Client: The target site includes a tryptophan in a loop near the start of the chain, beside helices rich in nonpolar residues. The protein is a bromodomain-containing one from Rotaria sp. Silwood2, and the sequence may cover just one domain.

The target reads: MAWPFQKPVDIKDVPNYYSIIKDPMDLTTLKTKVMNSKFKTICDYIRDVNKIFNNCRQFNPINSTFSQCANVVDNYFRQLLENLMIKDYN

The starting nanobody reads: QVQLQESGGGSVQAGGSLKLSCAASGRILAILLMGWFRQAPGQDREFVATILLNGGTLYADSVKGRFTISRDNAKNTGYLQMNSLKPEDTAVYYCAALIVESGYRLLLDVYWGQGTQVTVSS

Structure prediction before any mutation:
């Protein structure tokens, strides 16, 4: 499936991925960790979300569609976090 | 509790047009990506198009110039305008979205619709 970030990268599809990415993360693994209460703080959760975007940019060329998508999604996610903190404070 | 619902599928003659809709409902803080995939009988699901919150788009080579993806952020709805349809476009079309849920925990996940059939006869 071509939608980014959803599942762990399959080594059969991308043989060299785990030689480059030493701290993998994906949305399915992230959701499993939430459901198993593996995060003590929201900062730990956000750190794992950031791994998804950072790994995508590290593995893919800087001007690739995947890296550009990661940049845009990362910016939107960060804007949401800032708005939530501002809204909750006020 | 987030749900995606496709509509607008149906049957058309080759060369015709259809417009698909994907309405997202539930506890949604933001829809970061919306996209369309399709699956023909006996084939793997394939990427068709995606649109970002700010309007950036990406298309599969097989649909470039014929399909246009768009979104209405106020309605949490995405659209796929399909022109110059060919028999090989016949498939079940699935909407997908990368969504941040509103609520107690900030959840980022991918949601899928149940699919809508598009049939293009020669």
């Amino acid at each position: 499936m071509a939608w980014p970030f959803q599942k762990p990268v399959d080594i059969k599809d991308v043989p060299n991925y785990y030689s480059i990415i030493k701290d993998p993360m994906d949305l399915t693994t992230l959701k499993t960790k939430v459901m198993n209460s593996k995060f003590k703080t929201i900062c730990d959760y956000i750190r794992d979300v950031n791994k998804i975007f950072n790994n995508c940019r590290q593995f893919n060329p800087i001007n690739s569609t995947f890296s550009q998508c990661a940049n845009v999604v990362d910016n939107y996610f960060r804007q949401l976090l800032e708005n939530l903190m501002i809204k909750d404070y006020n | 509790q987030v749900q995606l619902q496709e509509s607008g599928g149906g049957s058309v003659q080759a060369g015709g047009s259809l417009k698909l809709s994907c309405a997202a409902s539930g506890r949604i803080l933001a829809i970061l990506l919306m996209g369309w995939f399709r699956q023909a009988p006996g084939q793997d699901r394939e990427f068709v198009a995606t649109i970002l919150l700010n309007g950036g788009t990406l298309y599969a080579d097989s649909v470039k110039g014929r399909f246009t993806i768009s979104r209405d952020n106020a309605k949490n709805t995405g659209y796929l305008q399909m022109n110059s349809l060919k028999p090989e476009d016949t498939a079940v079309y699935y909407c997908a979205a990368l969504i941040v849920e509103s609520g107690y925990r900030l959840l980022l996940d991918v949601y899928w619709g149940q699919g809508t059939q598009v049939t293009v006869s020669s």

How should I read your answers?

Consultant: All structures and binding effects here are computed, and none is measured. Numbering runs sequentially along each chain, without an antibody scheme. Each variant mutates the incumbent, meaning the leading nanobody at that point, and is compared with it.

Client: What does leucine 107 to glutamine, in CDR3, do?

Consultant: Computed binding stays about level. Neither the starting nanobody nor this more polar variant has a reliable placement on the target, so the start remains the incumbent.

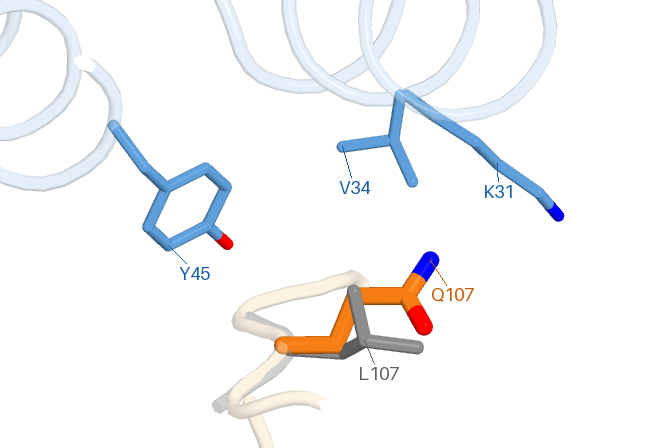
Leucine 107 to glutamine with target Lys31, Val34 and Tyr45; close-ups show the old side chain in gray, the new in orange and target residues in blue. Throughout, dashed lines are the polar contacts of just the one model drawn; a bond that most other predictions lack is treated as absent in the text.

Client: And its neighbor, leucine 108 to isoleucine?

Consultant: Predicted binding is essentially unchanged. Moving the side chain's branch leaves the pose uncertain, and the mutation is not kept.

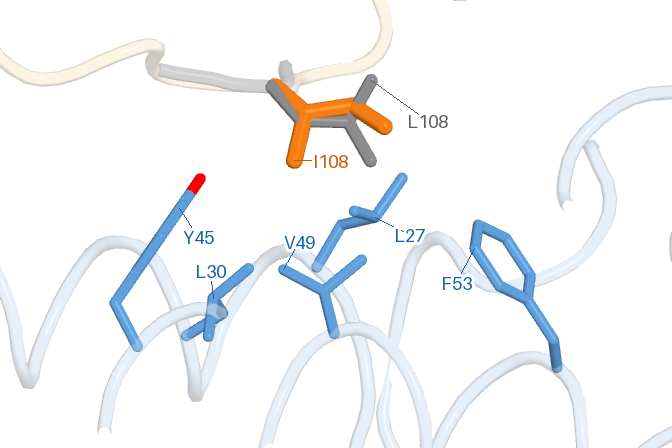
Leucine 108 to isoleucine with target Leu27, Tyr45, Val49 and Phe53.

Client: What about leucine 58 to methionine in CDR2?

Consultant: It makes no real difference to predicted binding. The more flexible side chain brings no settled pose, so the incumbent stands.

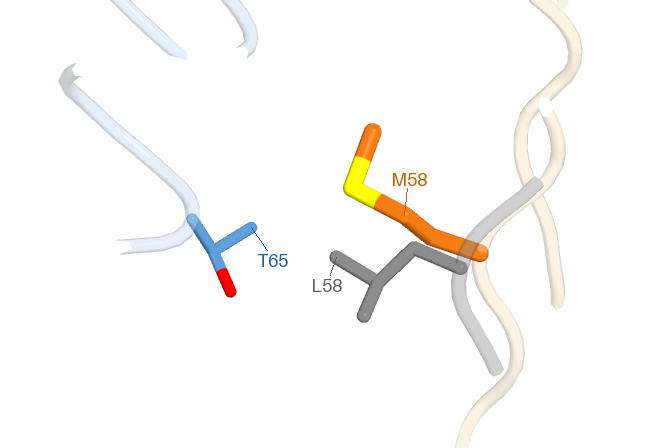
Leucine 58 to methionine with target Thr65.

Client: Suppose alanine 96 to valine is paired with leucine 108 to arginine?

Consultant: That is expected to be a weaker binder, and is dropped. CDR3 gains bulk and charge, but without a trustworthy pose neither can be blamed.

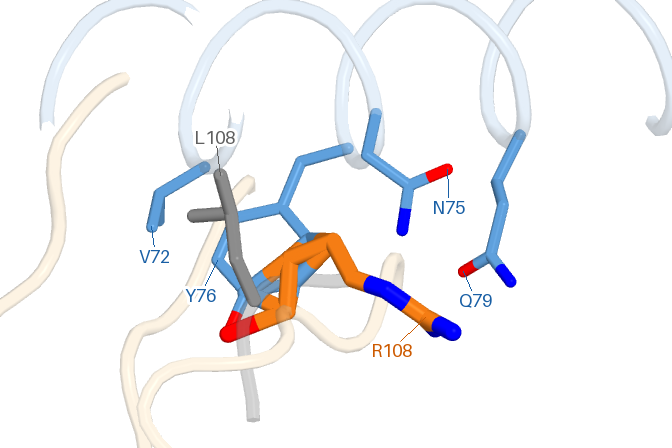
Leucine 108 to arginine with target Val72, Asn75, Tyr76 and Gln79, the old binder overlaid on the new pose.

Client: How about leucine 29 to glutamine in CDR1, with leucine 108 to lysine?

Consultant: Computed binding goes down, so both are discarded. Losing nonpolar surface may matter, though no dependable contacts exist to confirm it.

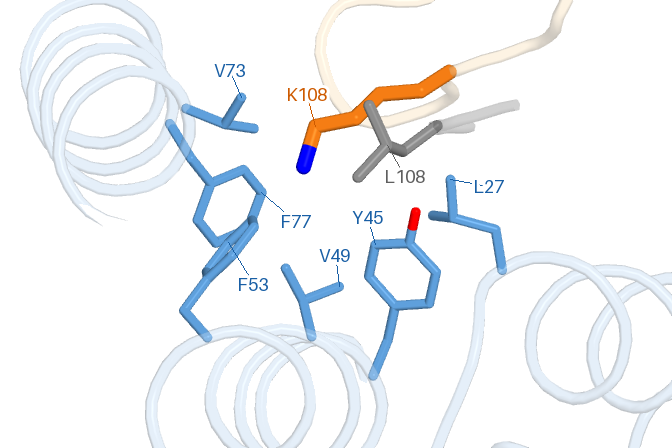
Leucine 108 to lysine with target Leu27, Tyr45, Val49 and Phe53.

Client: And glycine 35 to alanine in CDR1, with leucine 108 to threonine?

Consultant: This is a poorer predicted binder. Its placement is unresolved, leaving the cause open, and the start is still the incumbent.

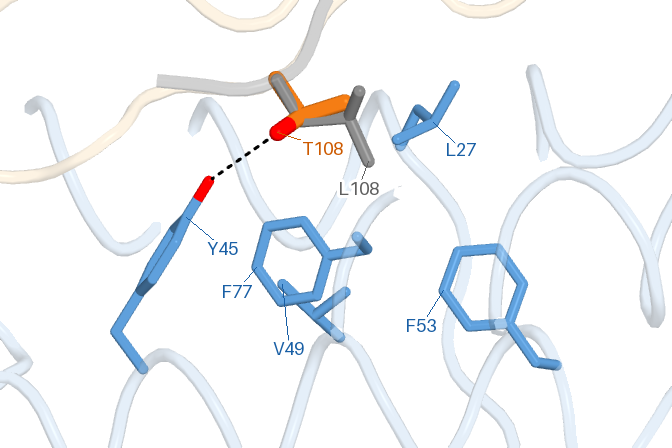
Leucine 108 to threonine with target Leu27, Tyr45, Val49 and Phe53.

Client: What happens with serine 102 to leucine in CDR3?

Consultant: It is predicted to improve binding and becomes the incumbent. A credible pose appears, with the new leucine grazing target Leu84. A nonpolar side chain plausibly suits that neighbor, but so faint a contact hardly explains the gain.

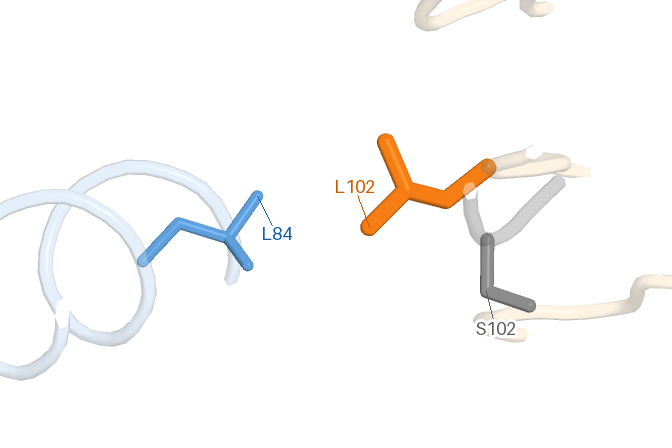
Serine 102 to leucine with target Leu84.

Client: What of leucine 33 to methionine in CDR1, together with leucine 58 to phenylalanine?

Consultant: The variant is expected to be a much stronger binder, and both mutations carry forward. Leu33 lay against target Trp3, Cys69 and Val73, whereas Met33 meets Trp3 and Phe5. Phe58 retains the leucine's contact with target Thr65 and extends to Gln68 and Cys69.

Elsewhere in CDR2, Thr50 gains a hydrogen bond to target Trp3, Leu52 reaches target Cys69, and Asn54 reaches target Val72. Flexible methionine may fit well among aromatic rings while phenylalanine covers more helix, but the credit cannot be divided.

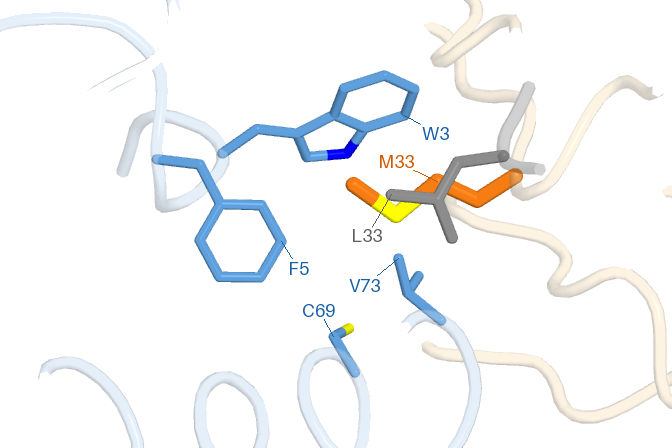
Leucine 33 to methionine with target Trp3, Phe5, Cys69 and Val73.

Client: How does glycine 35 to serine fare?

Consultant: Computed binding goes down sharply, and glycine stays. It only brushed target Trp3, while serine presses against that residue. The nanobody's Thr50 loses its hydrogen bond to Trp3, although its Val110 gains contact with target Leu27. My inference is that the tryptophan needs the room glycine leaves.

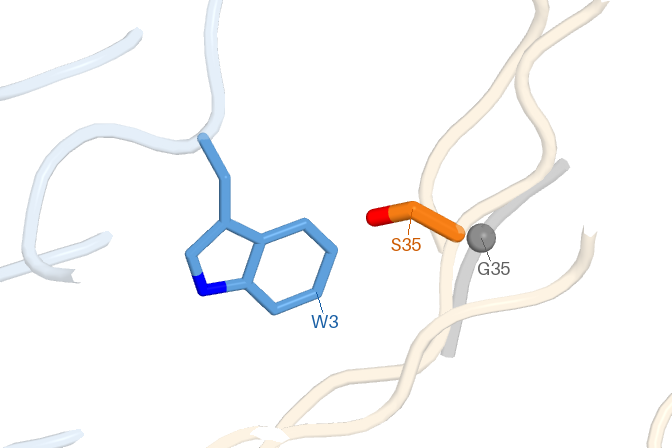
Glycine 35 to serine with target Trp3.

Client: And arginine 105 to glycine in CDR3?

Consultant: That is predicted to impair binding, so it is rejected. Arginine rested against target Val34 and hydrogen-bonded to its backbone, while glycine holds no lasting contact. Nanobody Leu108 picks up target Phe53, apparently too little to replace that hold.

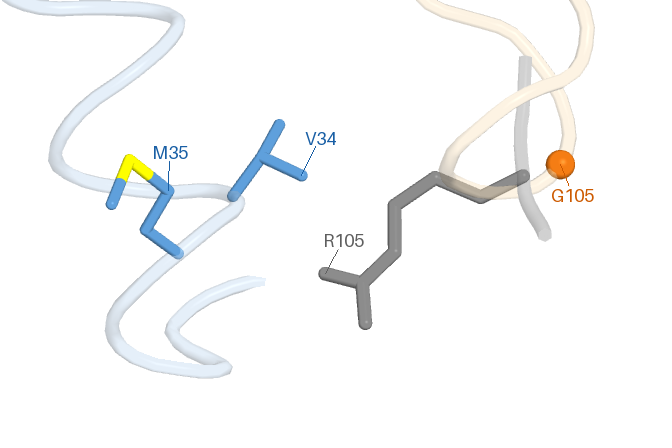
Arginine 105 to glycine with target Val34 and Met35.

Client: What about methionine 33 to valine?

Consultant: It is a far poorer predicted binder, and methionine is retained. The contacts with target Trp3 and Phe5 give way to an altogether uncertain pose. Valine is also nonpolar, but probably too short to fill the space that methionine or leucine can reach.

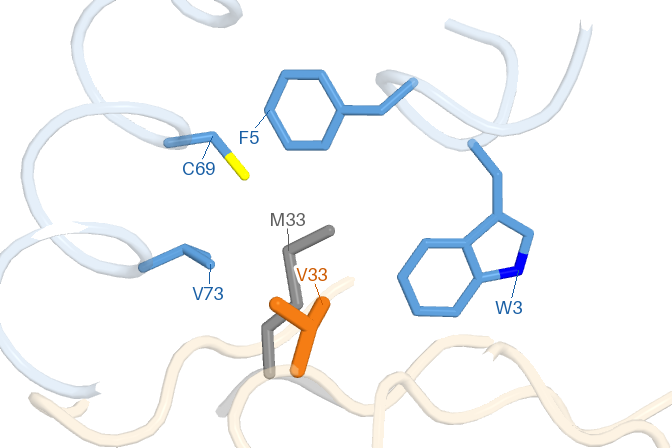
Methionine 33 to valine with target Trp3, Phe5, Cys69 and Val73.

Client: How does leucine 53 to isoleucine, in CDR2, compare?

Consultant: Computed binding goes up, making this the incumbent. Both side chains lie against target Tyr76, and the nanobody's Met33 now also reaches target Val73. Branching nearer the backbone may seat the loops better, though the contacts offer little explanation.

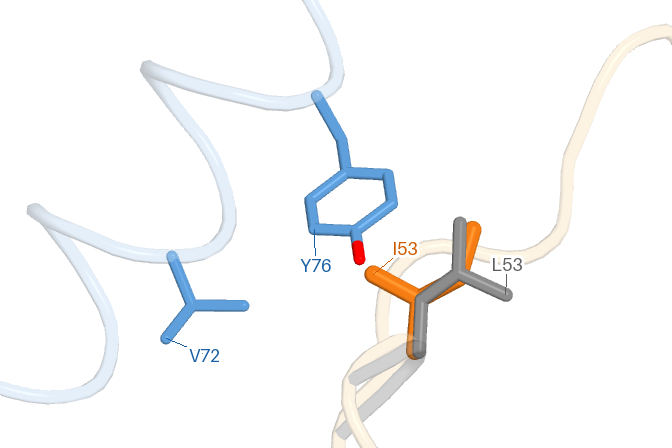
Leucine 53 to isoleucine with target Val72 and Tyr76.

Client: And leucine 107 to asparagine with valine 110 to threonine, both in CDR3?

Consultant: The pair is a better predicted binder and takes over as incumbent. Leu107 only skimmed target Val34 and Tyr45, and asparagine still skims Tyr45. Thr110 keeps valine's contact with target Trp3 and adds Gln6, to which it hydrogen-bonds. Nanobody Leu106 also gains target Ile46. Threonine offers a hydroxyl on a valine-like shape, plausibly suiting glutamine, but neither mutation is isolated.

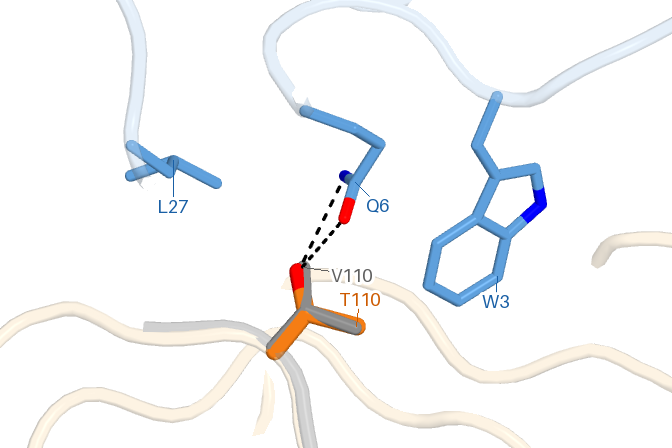
Valine 110 to threonine with target Trp3, Gln6 and Leu27.

Client: What if CDR3 takes valine 100 to isoleucine and leucine 108 to phenylalanine?

Consultant: Together they are predicted to impair binding, and neither is kept. Position 100 still meets target Phe77 and Leu80. Phe108 preserves leucine's contacts with target Leu27 and Val49 and its backbone hydrogen bond to Tyr45, adding Phe53 and Val73.

However, nanobody Ala30 leaves target Leu80. Around target Trp3, nanobody Thr50 loses its contact and hydrogen bond, Thr110 gains a hydrogen bond, and Met33 reaches the adjacent target Pro4. The extra bulk may displace the nanobody.

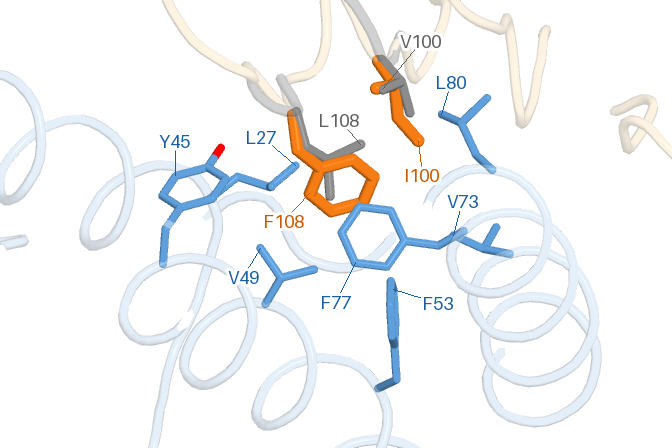
Leucine 108 to phenylalanine and valine 100 to isoleucine with target Leu27, Val49, Phe53, Phe77 and Leu80.

Client: How about asparagine 54 to alanine with arginine 105 to lysine?

Consultant: Expect a weaker binder, so the incumbent holds. Position 54 trades target Val72 for Tyr76, and lysine fails to maintain arginine's contact with target Val34. The same rearrangement around target Trp3 recurs. Positive charge alone may be insufficient at 105, though the alanine could be responsible.

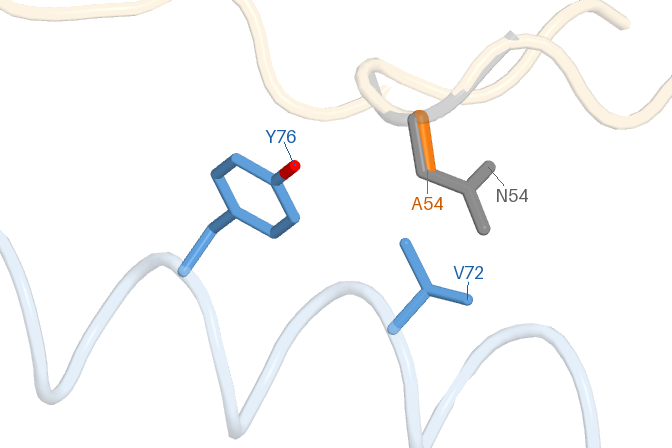
Asparagine 54 to alanine with target Val72 and Tyr76.

Client: And leucine 52 to isoleucine with leucine 106 to methionine?

Consultant: Computed binding goes down, and both leucines stay. Position 52 keeps target Cys69 and Val72, while Met106 adds target Leu81 to leucine's Ile42, Ile46 and Phe77. Contacts around target Trp3 shift as before, so wider reach need not mean a better fit.

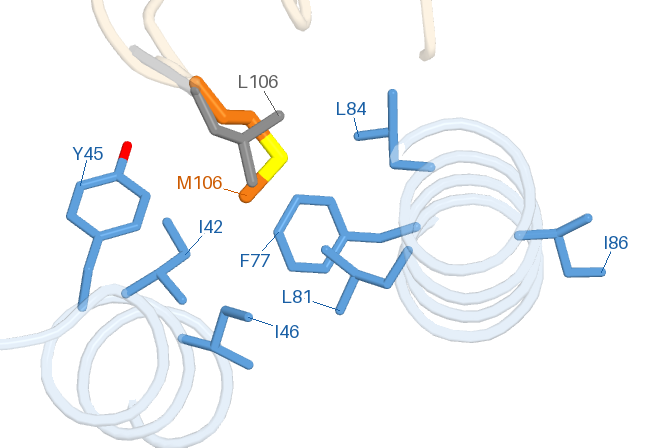
Leucine 106 to methionine with target Ile42, Ile46, Phe77 and Leu81.

Client: What does valine 100 to glutamate do?

Consultant: It is expected to be a much weaker binder and is discarded. Valine touched target Phe77 and Leu80, whereas glutamate keeps only Leu80, and the Trp3 rearrangement returns. A carboxylate probably pays heavily for shedding water beside these nonpolar residues.

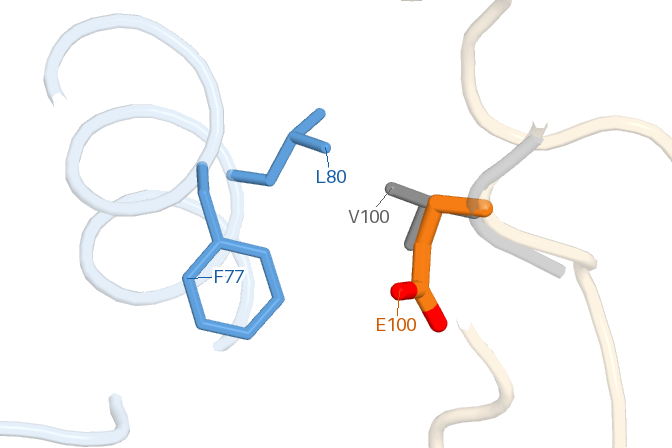
Valine 100 to glutamate with target Phe77 and Leu80.

Client: And methionine 34 to phenylalanine in CDR1, with leucine 108 to isoleucine?

Consultant: Predicted binding is about the same, so the incumbent remains. Either residue at 34 only grazes target Trp3. Ile108 loses target Leu27 but keeps Val49 and the backbone hydrogen bond to Tyr45. Nanobody Asn107 gains a hydrogen bond to that tyrosine, Met33 reaches target Pro4, and Thr50 exchanges target Trp3 for Met1. Losing Thr50's hydrogen bond therefore seems unlikely to explain the earlier declines by itself.

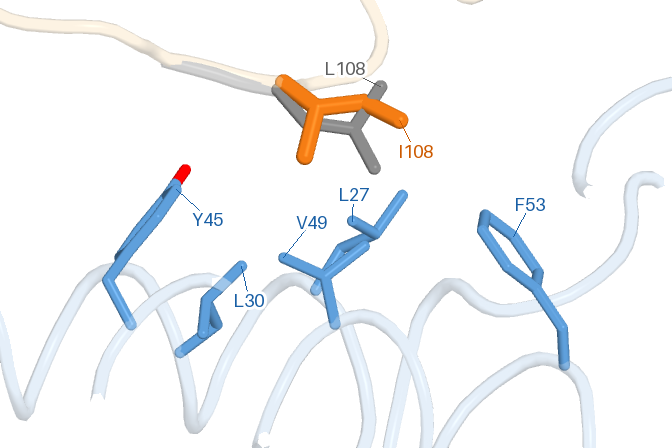
Leucine 108 to isoleucine with target Leu27, Tyr45, Val49 and Phe53.

Client: Which design leads overall?

Consultant: The one carrying Met33, Ile53, Phe58, Leu102, Asn107 and Thr110. It is a far better predicted binder than the start, with a confidently modelled interface.

Its sequence is: QVQLQESGGGSVQAGGSLKLSCAASGRILAILMMGWFRQAPGQDREFVATILINGGTFYADSVKGRFTISRDNAKNTGYLQMNSLKPEDTAVYYCAALIVELGYRLNLDTYWGQGTQVTVSS

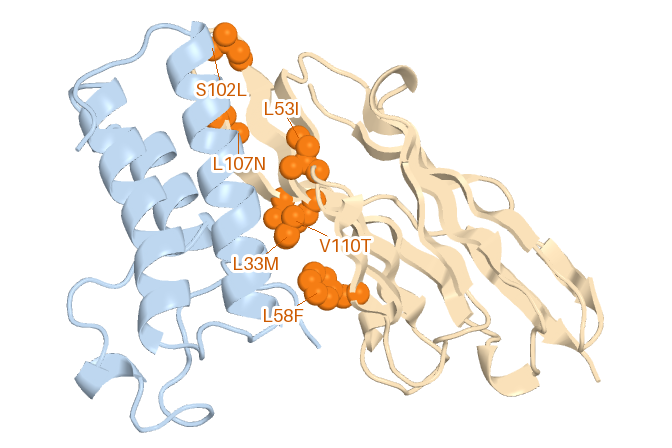
The final complex, with the target pale blue, the nanobody pale orange and side chains that differ from the start as orange spheres.

Client: What does this target want from a binder?

Consultant: The predictions favor enclosing target Trp3 with the nanobody's Met33, Phe37, Thr50, Ala96 and Thr110, with Gly35 leaving room. Along the helices they favor well-fitted nonpolar side chains: nanobody Leu52, Ile53 and Phe58 over the target stretch from Thr65 to Tyr76, Val100 against target Phe77 and Leu80, Leu102 near target Leu84, and Leu106 and Leu108 against target Ile42, Ile46, Leu27 and Val49.

The favored design also sets its Arg105 against target Val34, hydrogen-bonds its Thr110 to target Gln6, and forms a salt bridge from its Asp109 to target Lys31. On the nanobody, the predictions argue against valine at 33, serine at 35, glutamate at 100 and glycine at 105. Less certainly, because those mutations came in pairs, they discourage charge or extra bulk at 108.